# Supplementary note: a nanobody on the helical face of a luciferase-like domain

## The starting design and its seat on the target

The target is a luciferase-like domain-containing protein from Nonomuraea; the sequence below may be one domain of it. The binder is a nanobody of 115 residues, numbered sequentially along the chain, not by an antibody scheme.

Target sequence: MLQLAAERACGAHPLGMPVKHTHRARSLLGPQALLAVTQLVVLDSSRARAAELARAYAAAALPNRLALLRDLGFDDATSLSDRPVDALVATGGPEDIARRVELHLDAGADHVSLHVLTATPDEPPLRQWHELAAQLL

Starting design: EVQLVESGGGLVQAGESLRLSCAASGSSSYYFMMGWYRQPPGKQREGVAAIIFGLPPIYAESVKGRFAISKANAKNTVYLQMNSLRPEDTAVYYCKVLRGSEYYWGQGTQVTVSS

The predicted pose of the binder on its target:
């Protein structure tokens, strides 16, 4: 009881959760608590490589998220269809990622951070960031 | 809908400094990109500097070390500090932001650098 009340009063930092989870988290936390979410993104100009990487992450994340995803209405998350994968990982160009950030803000996040998924997660995603900057300048 | 209000342009001598500002209106303080572009006389518009979410500021090669972009989050305002100005920096300077999936442009402010 005290821990639940403290958790709802302190705030939350969800990592790699869908926009529907942000809606739910805001409802549970109330209007005052800090809600800072991290959105997973793939910054790859090849749609095929982006989809491949997003699915690999979704497959790896699934054991820890299946019950939550089903509760949020992703009934067939284990099939790794486009719907649950797209809900977990944002792909596309800068406009697509900017839209996903706005969806989390509209859902009640106070802050949104990006985590870039790559094939080499031990290295900083500098090439991917430079490619994004080149599209914008 | 986002409206951008630019200010700070003017006429200066080579070697002097100017500071441009661009205030963005809107209900959200989150902009995926805020940046400065310029159009020199008779040339195409070119990127100058930008702040992109999650990245260090980026600059065109021609302005690195002379220009500095910064942002005041509480004011939704982006600034361009332009030092050591040269005649080739003469241009109309435009503010641009990306919010949601849409780009918004300011009206432009003239910067003229005389010899």
């Amino acid at each position: 009881m005290l821990q639940l009340a403290a958790e709802r009063a302190c705030g939350a930092h969800p990592l790699g959760m869908p926009v529907k989870h942000t809606h739910r988290a805001r409802s549970l936390l109330g209007p005052q608590a800090l809600l800072a979410v991290t959105q997973l993104v793939v910054l790859d100009s090849s749609r095929a490589r982006a989809a491949e990487l997003a699915r690999a992450y979704a497959a790896a994340a699934l054991p820890n998220r299946l019950a939550l995803l089903r509760d949020l209405g992703f009934d067939d998350a284990t099939s790794l269809s486009d719907r649950p994968v797209d809900a977990l990982v944002a792909t596309g160009g800068p406009e697509d990622i900017a839209r996903r950030v706005e969806l989390h803000l509209d859902a009640g996040a106070d802050h949104v951070s990006l985590h870039v998924l790559t094939a080499t997660p031990d290295e900083p995603p500098l090439r991917q960031w430079h490619e994004l900057a080149a599209q914008l300048l | 809908e986002v409206q951008l209000v630019e200010s700070g342009g003017g006429l200066v001598q080579a070697g002097e400094s100017l500071r441009l500002s661009c205030a963005a209106s809107g209900s959200s303080s989150y902009y995926f990109m805020m940046g400065w572009y310029r159009q020199p006389p008779g040339k195409q518009r070119e990127g100058v500097a930008a702040i992109i979410f999650g990245l260090p500021p980026i600059y065109a090669e021609s302005v690195k070390g002379r220009f500095a972009i910064s942002k005041a989050n509480a004011k939704n305002t982006v600034y361009l500090q332009m030092n050591s100005l040269r005649p080739e920096d003469t241009a109309v300077y435009y503010c641009k932001v990306l919010r949601g999936s849409e780009y918004y442009w300011g009206q432009g402010t003239q910067v003229t650098v005389s010899s």

Nothing here was tested at the bench: the structures and every effect on binding are a model's predictions.

The modelled site is mostly greasy. Target helices supply Pro94, Ile97, Ala98, Val101, Leu105, Trp129, Leu132, Ala133 and Leu136, strands add Val112 and Leu114, and Leu137 lies in a loop. Charged target residues, including Glu95, Arg99, Glu102 and Asp106, sit among them.

In the starting design, binder Phe32 (CDR1) lay against target Pro94, Ile97, Ala98, Leu114 and Leu132, while Tyr30 covered Val101 and Leu105. From CDR2, Phe53 met Val112 and Leu114, Leu55 met Trp129, and Ile52 and Ile58 shared Ala133. In CDR3, Leu98 rested on Pro94 and Ala98, Arg99 formed a salt bridge with target Glu102, and Tyr103 hydrogen-bonded to Glu95. Framework Tyr37 hydrogen-bonded to the backbone of Leu136.

## The start of CDR1

The first candidate carried Ser28Leu. Its predicted binding was far weaker, and the starting design remained the best design so far. Ser28 had no steady contact with the target, and the model found no reliable pose for the Leu28 version. The contacts therefore do not explain the loss; an exposed greasy side chain in place of a small polar one may be part of it.

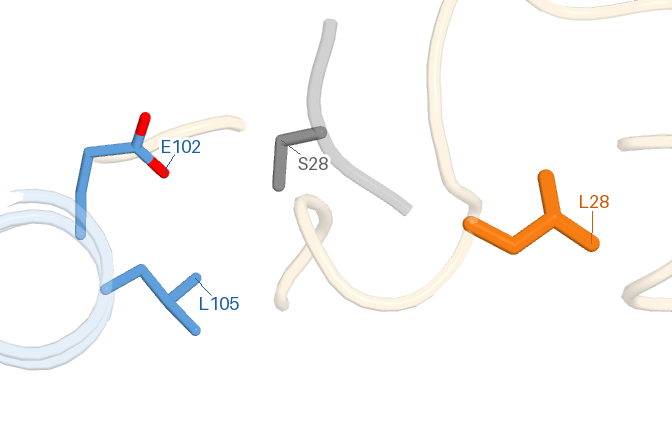
Ser28Leu near target Glu102 and Leu105, with the old side chain in gray, the new one in orange and the target in blue. These views use one predicted model apiece and draw its polar contacts as dashes; some don't hold up in repeat predictions, and the text doesn't count them.

## CDR3 beside Glu95 and Glu102

The next candidate changed Ser101Gly, in CDR3. It ranked higher than the starting design and became the best design so far. Ser101 had packed against target Glu95 and Arg99; Gly101 made only light contact with those two and Ala98. Since contact was reduced, the gain probably reflects a preference for a very small residue in this spot.

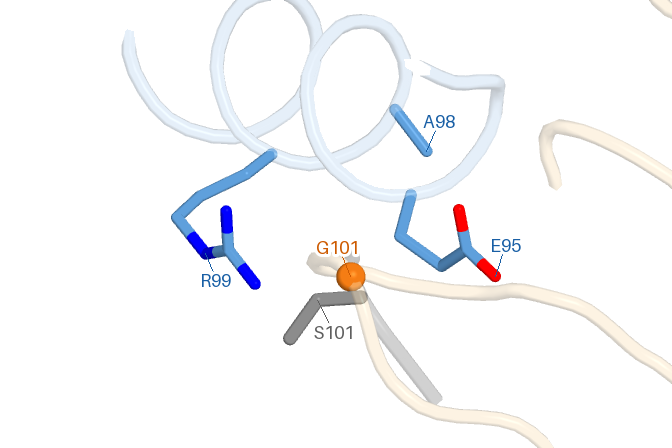
Ser101Gly beside target Glu95, Ala98 and Arg99.

Two CDR3 changes then came together, Gly100Tyr and Tyr103Phe. The modelled interaction became far weaker, so neither was kept. Gly100 had lightly touched target Ala98, Arg99 and Glu102, while Tyr103 hydrogen-bonded to Glu95 and packed on Glu95 and Leu136. No dependable pose emerged for the pair. Phe cannot make the side-chain hydrogen bond, and Tyr100 adds bulk, but the two effects cannot be separated.

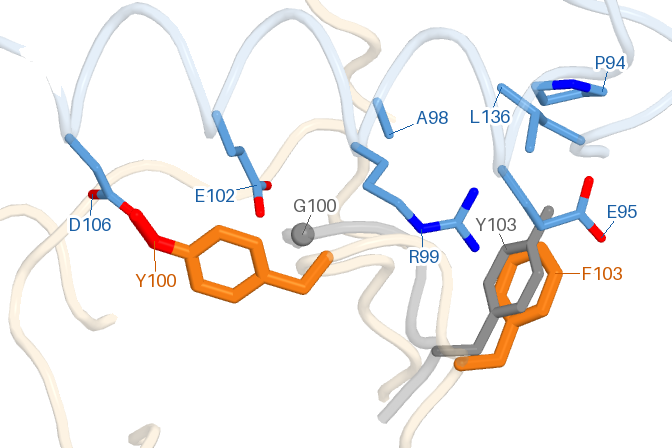
Gly100Tyr and Tyr103Phe, with target Glu95, Ala98, Arg99, Glu102 and Leu136 among the residues drawn.

Tyr103His was tried by itself. Predicted binding was essentially unchanged, and the best design so far kept its Tyr. His103 still hydrogen-bonded to target Glu95 and packed on it, but gave up Leu136. Keeping the polar link to Glu95 may be what made the swap tolerable.

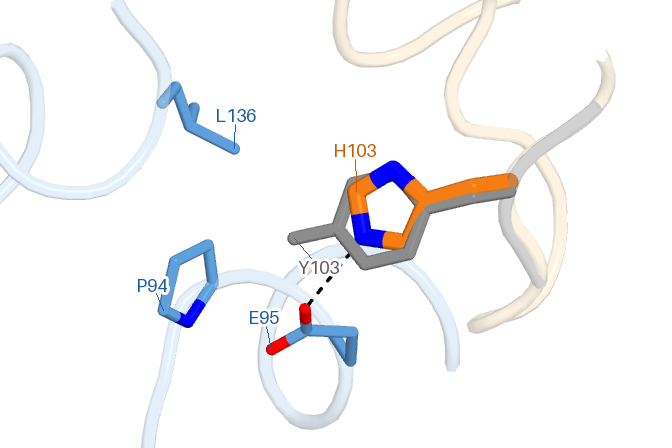
Tyr103His beside target Pro94, Glu95 and Leu136.

## CDR2 and CDR1 over the apolar surface

Ile52Ala shortened a CDR2 side chain. By the score it was level with the best design so far, which was left as it was. Ile52 had packed on target Ala133 and Leu136; Ala52 only grazed Leu136. Elsewhere, Phe32 lost Leu132, and Tyr103 lost both its hydrogen bond to Glu95 and its packing on Leu136. With so much contact gone, the contacts do not explain why the ranking held.

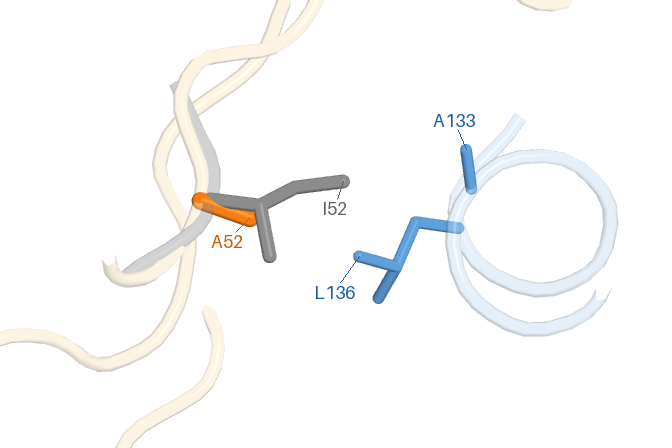
Ile52Ala beside target Ala133 and Leu136.

Phe32Asn in CDR1 was paired with Leu55Arg in CDR2. This candidate was far inferior by the score and was dropped. In the best design so far, Phe32 packed on target Ile97, Ala98, Leu114 and Leu132, and Leu55 on Trp129. The model could not place the altered binder with confidence. Polar Asn and charged Arg both look poorly matched to greasy surroundings, though the pair does not show which mattered more.

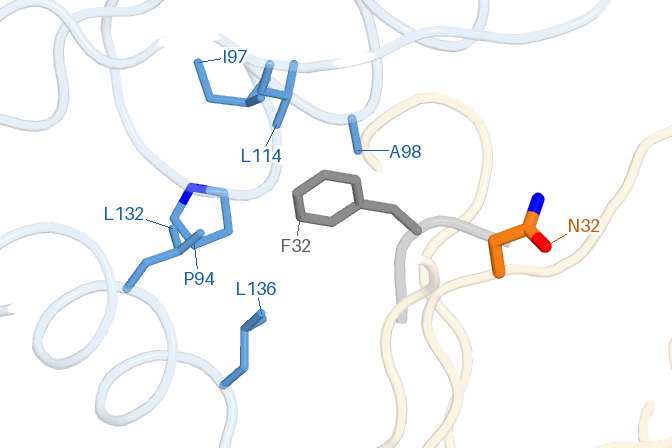
Phe32Asn near target Ile97, Ala98, Leu114, Leu132 and Leu136.

Another pair, Tyr30Lys and Phe32Tyr, altered two CDR1 positions. It ranked far lower, and the best design so far stood. Tyr30 had covered target Val101 and Leu105, and Phe32 the apolar group around Ala98 and Leu114. The predicted pose was again unreliable. A charge at 30 and an added hydroxyl at 32 are both plausible burdens on an apolar surface, but this candidate cannot apportion the loss.

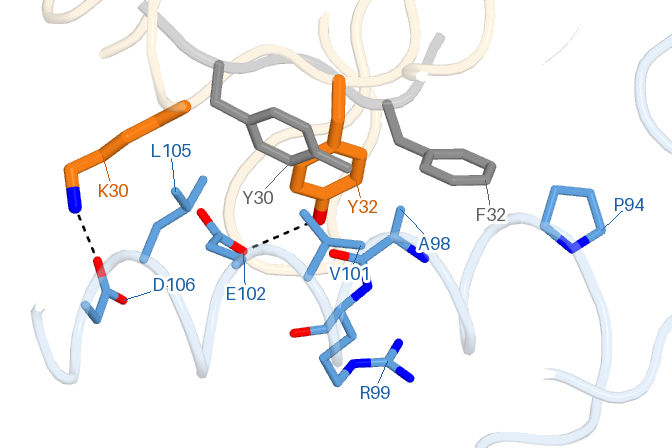
Tyr30Lys and Phe32Tyr, with target Ala98, Val101, Glu102 and Leu105 among the residues drawn.

Gly54Gln gave CDR2 a longer, polar side chain. Predicted binding was stronger, and the change was carried forward. Gly54 had made no steady contact; Gln54 packed on target Ser113 and Leu114, and its side chain hydrogen-bonded to the backbone of Leu114. The likely benefit is new contact, including a polar partner for the exposed strand backbone.

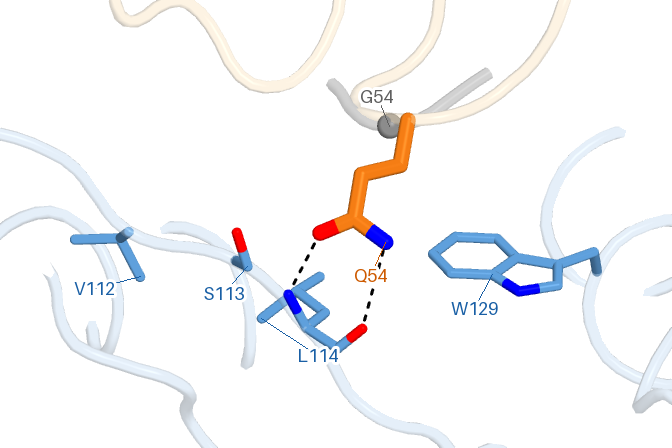
Gly54Gln beside target Val112, Ser113, Leu114 and Trp129.

## Position 101 in CDR3

Gly101Gln placed a long side chain where the best design so far had none. The modelled interaction was much weaker, so Gly101 stayed. Gln101 did gain contacts, packing on target Glu95 and Arg99 and hydrogen-bonding to Asp96. Meanwhile Phe32 lost Leu114, Phe53 lost Ser113, and binder Arg99 lost its packing on target Glu102. The extra bulk may have disturbed the neighboring loops, costing more than the new bond returned.

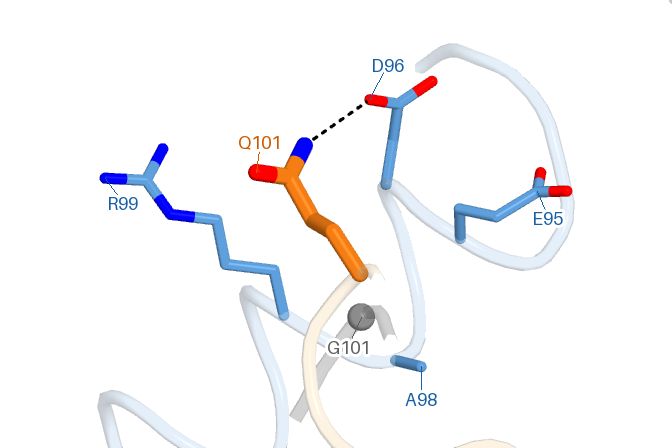
Gly101Gln beside target Glu95, Asp96, Ala98 and Arg99.

## Positions 30 and 58

The next candidate joined Tyr30Ile in CDR1 with Ile58Val in CDR2. It was superior by the score, and both changes entered the best design so far. Ile30 kept the contact with target Leu105 that Tyr30 had made, while Val58 kept Leu137 but let go of Ala133. Phe53 gained Val101 and lost Ser113, Gln54 gained Trp129, and binder Arg99 no longer packed on target Glu102. Both new side chains are apolar, in keeping with their neighbors, but the gain belongs to the pair.

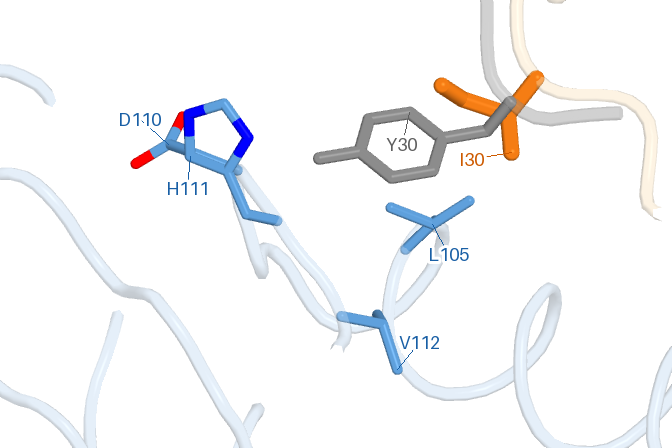
Tyr30Ile near target Leu105, Asp110, His111 and Val112.

## The aromatic and aliphatic anchors

Phe53Ser and Leu98Lys removed one greasy side chain from CDR2 and one from CDR3. Predicted binding fell sharply, and neither change was retained. Phe53 had packed on target Val101, Val112 and Leu114, and Leu98 on Pro94, Glu95 and Ala98. The model gave no trustworthy pose. Losing apolar cover probably hurt, but the share due to each change is unknown.

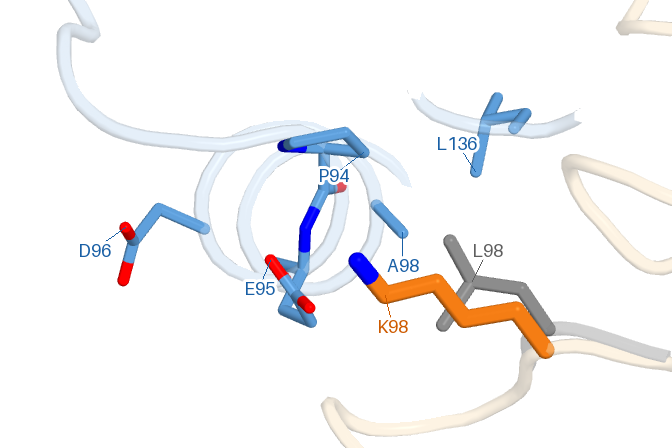
Leu98Lys near target Pro94, Glu95, Asp96, Ala98 and Leu136.

Tyr103His was then repeated on the improved background. Once more it ranked about level, and Tyr103 was kept. The contacts told the same story: His103 held the hydrogen bond and packing with target Glu95 but not the packing on Leu136. Tolerance of His here seems not to depend on the changes made in between.

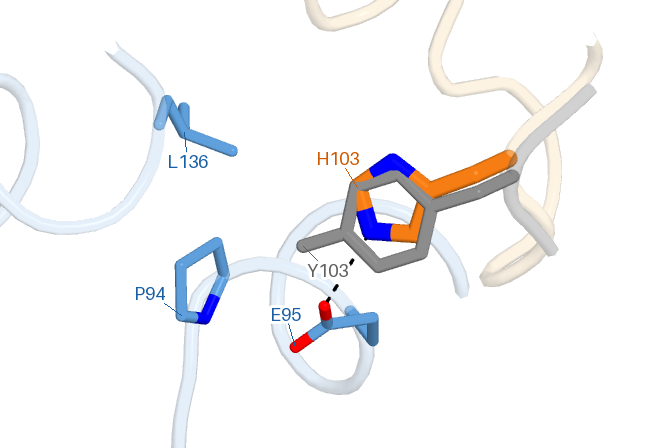
Tyr103His on the later background, beside target Pro94, Glu95 and Leu136.

Phe32Tyr was now tested alone. It was far inferior by the score, and Phe32 remained. Phe32 had been packed among target Ile97, Ala98, Leu114, Leu132 and Leu136, and the model could not settle Tyr32 there. The two side chains differ by one hydroxyl, so the likeliest cause is a polar group pressed into an apolar pocket.

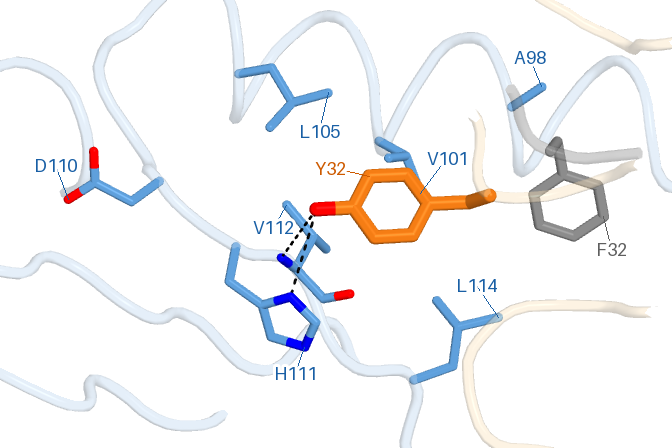
Phe32Tyr, with target Ala98, Val101, Leu105, Val112 and Leu114 among the residues drawn.

Phe32His and Phe53Ser came as a pair. The candidate ranked far lower and was set aside. Between them, the two Phe residues had covered target Ile97, Ala98, Val101, Val112, Leu114, Leu132 and Leu136; with both replaced, no firm pose was predicted. More polar, smaller side chains suit that surface poorly, though the pair does not divide the blame.

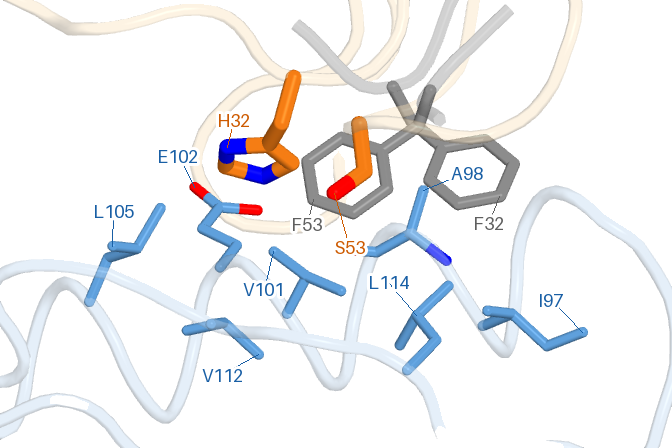
Phe32His and Phe53Ser, with target Ile97, Ala98, Val101, Val112 and Leu114 among the residues drawn.

## Positions 30 and 102

Ile30Phe in CDR1 was combined with Glu102Val in CDR3. The modelled interaction grew stronger, and both changes were adopted. Phe30 packed on target Val101, Glu102 and Leu105, where Ile30 had reached only Leu105. Binder residue 102 had no steady target contact before or after. Binder Arg99 exchanged its salt bridge with target Glu102 for packing on it, and Leu98 lost Pro94. Wider apolar cover from Phe30 is a reasonable explanation, but a contribution from Val102 cannot be excluded.

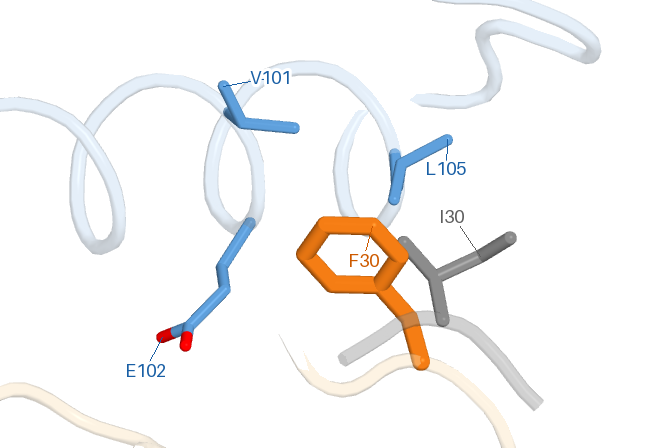
Ile30Phe beside target Val101, Glu102 and Leu105.

## The final design

This last candidate was the best overall, with predicted binding far stronger than that of the starting design. It carries Tyr30Phe, Gly54Gln, Ile58Val, Ser101Gly and Glu102Val.

Final design: EVQLVESGGGLVQAGESLRLSCAASGSSSFYFMMGWYRQPPGKQREGVAAIIFQLPPVYAESVKGRFAISKANAKNTVYLQMNSLRPEDTAVYYCKVLRGGVYYWGQGTQVTVSS

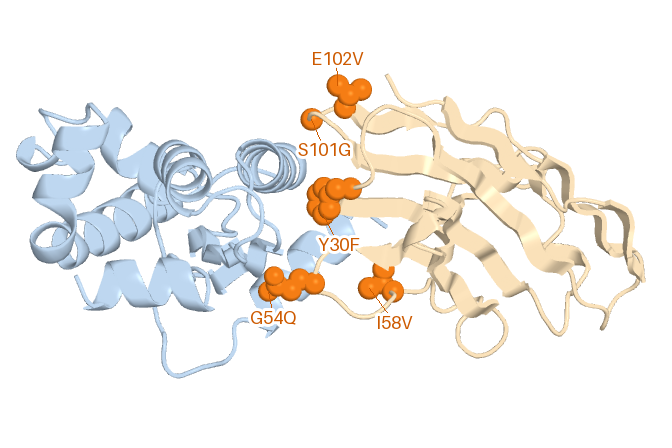
The whole final complex, with the target in pale blue, the binder in pale orange and the changed side chains as orange spheres.

## What this target wants from a binder

The predictions favor a greasy center with a few well-placed polar links. Position 32 is the clearest case: it calls for Phe against target Ile97, Ala98, Leu114, Leu132 and Leu136, and even the hydroxyl of Tyr was costly. Position 30 favors an apolar side chain over Val101 and Leu105, with Phe in the best design, although its gains came in pairs. Phe53, Leu55 and Leu98 appear to want apolar side chains too, but their polar or charged replacements were tried only in combination.

Position 54 rewards a side chain such as Gln that can pack on Leu114 and hydrogen-bond to its backbone. At 103, Tyr and His scored alike, and both kept the hydrogen bond to Glu95; Phe was tried only alongside Gly100Tyr. Binder Arg99 suits the acidic pair Glu102 and Asp106, with a salt bridge to Asp106 in the final model, though it was never varied.

Position 101 should stay very small: Gly was favored over Ser, and Gln was harmful despite its new contacts. Position 52 has latitude, since Ala matched Ile, and Val is acceptable at 58. Leu at 28 is best avoided, even though that position makes no steady contact. In short, the predictions favor keeping polar groups away from the Phe32 pocket and bulk away from position 101.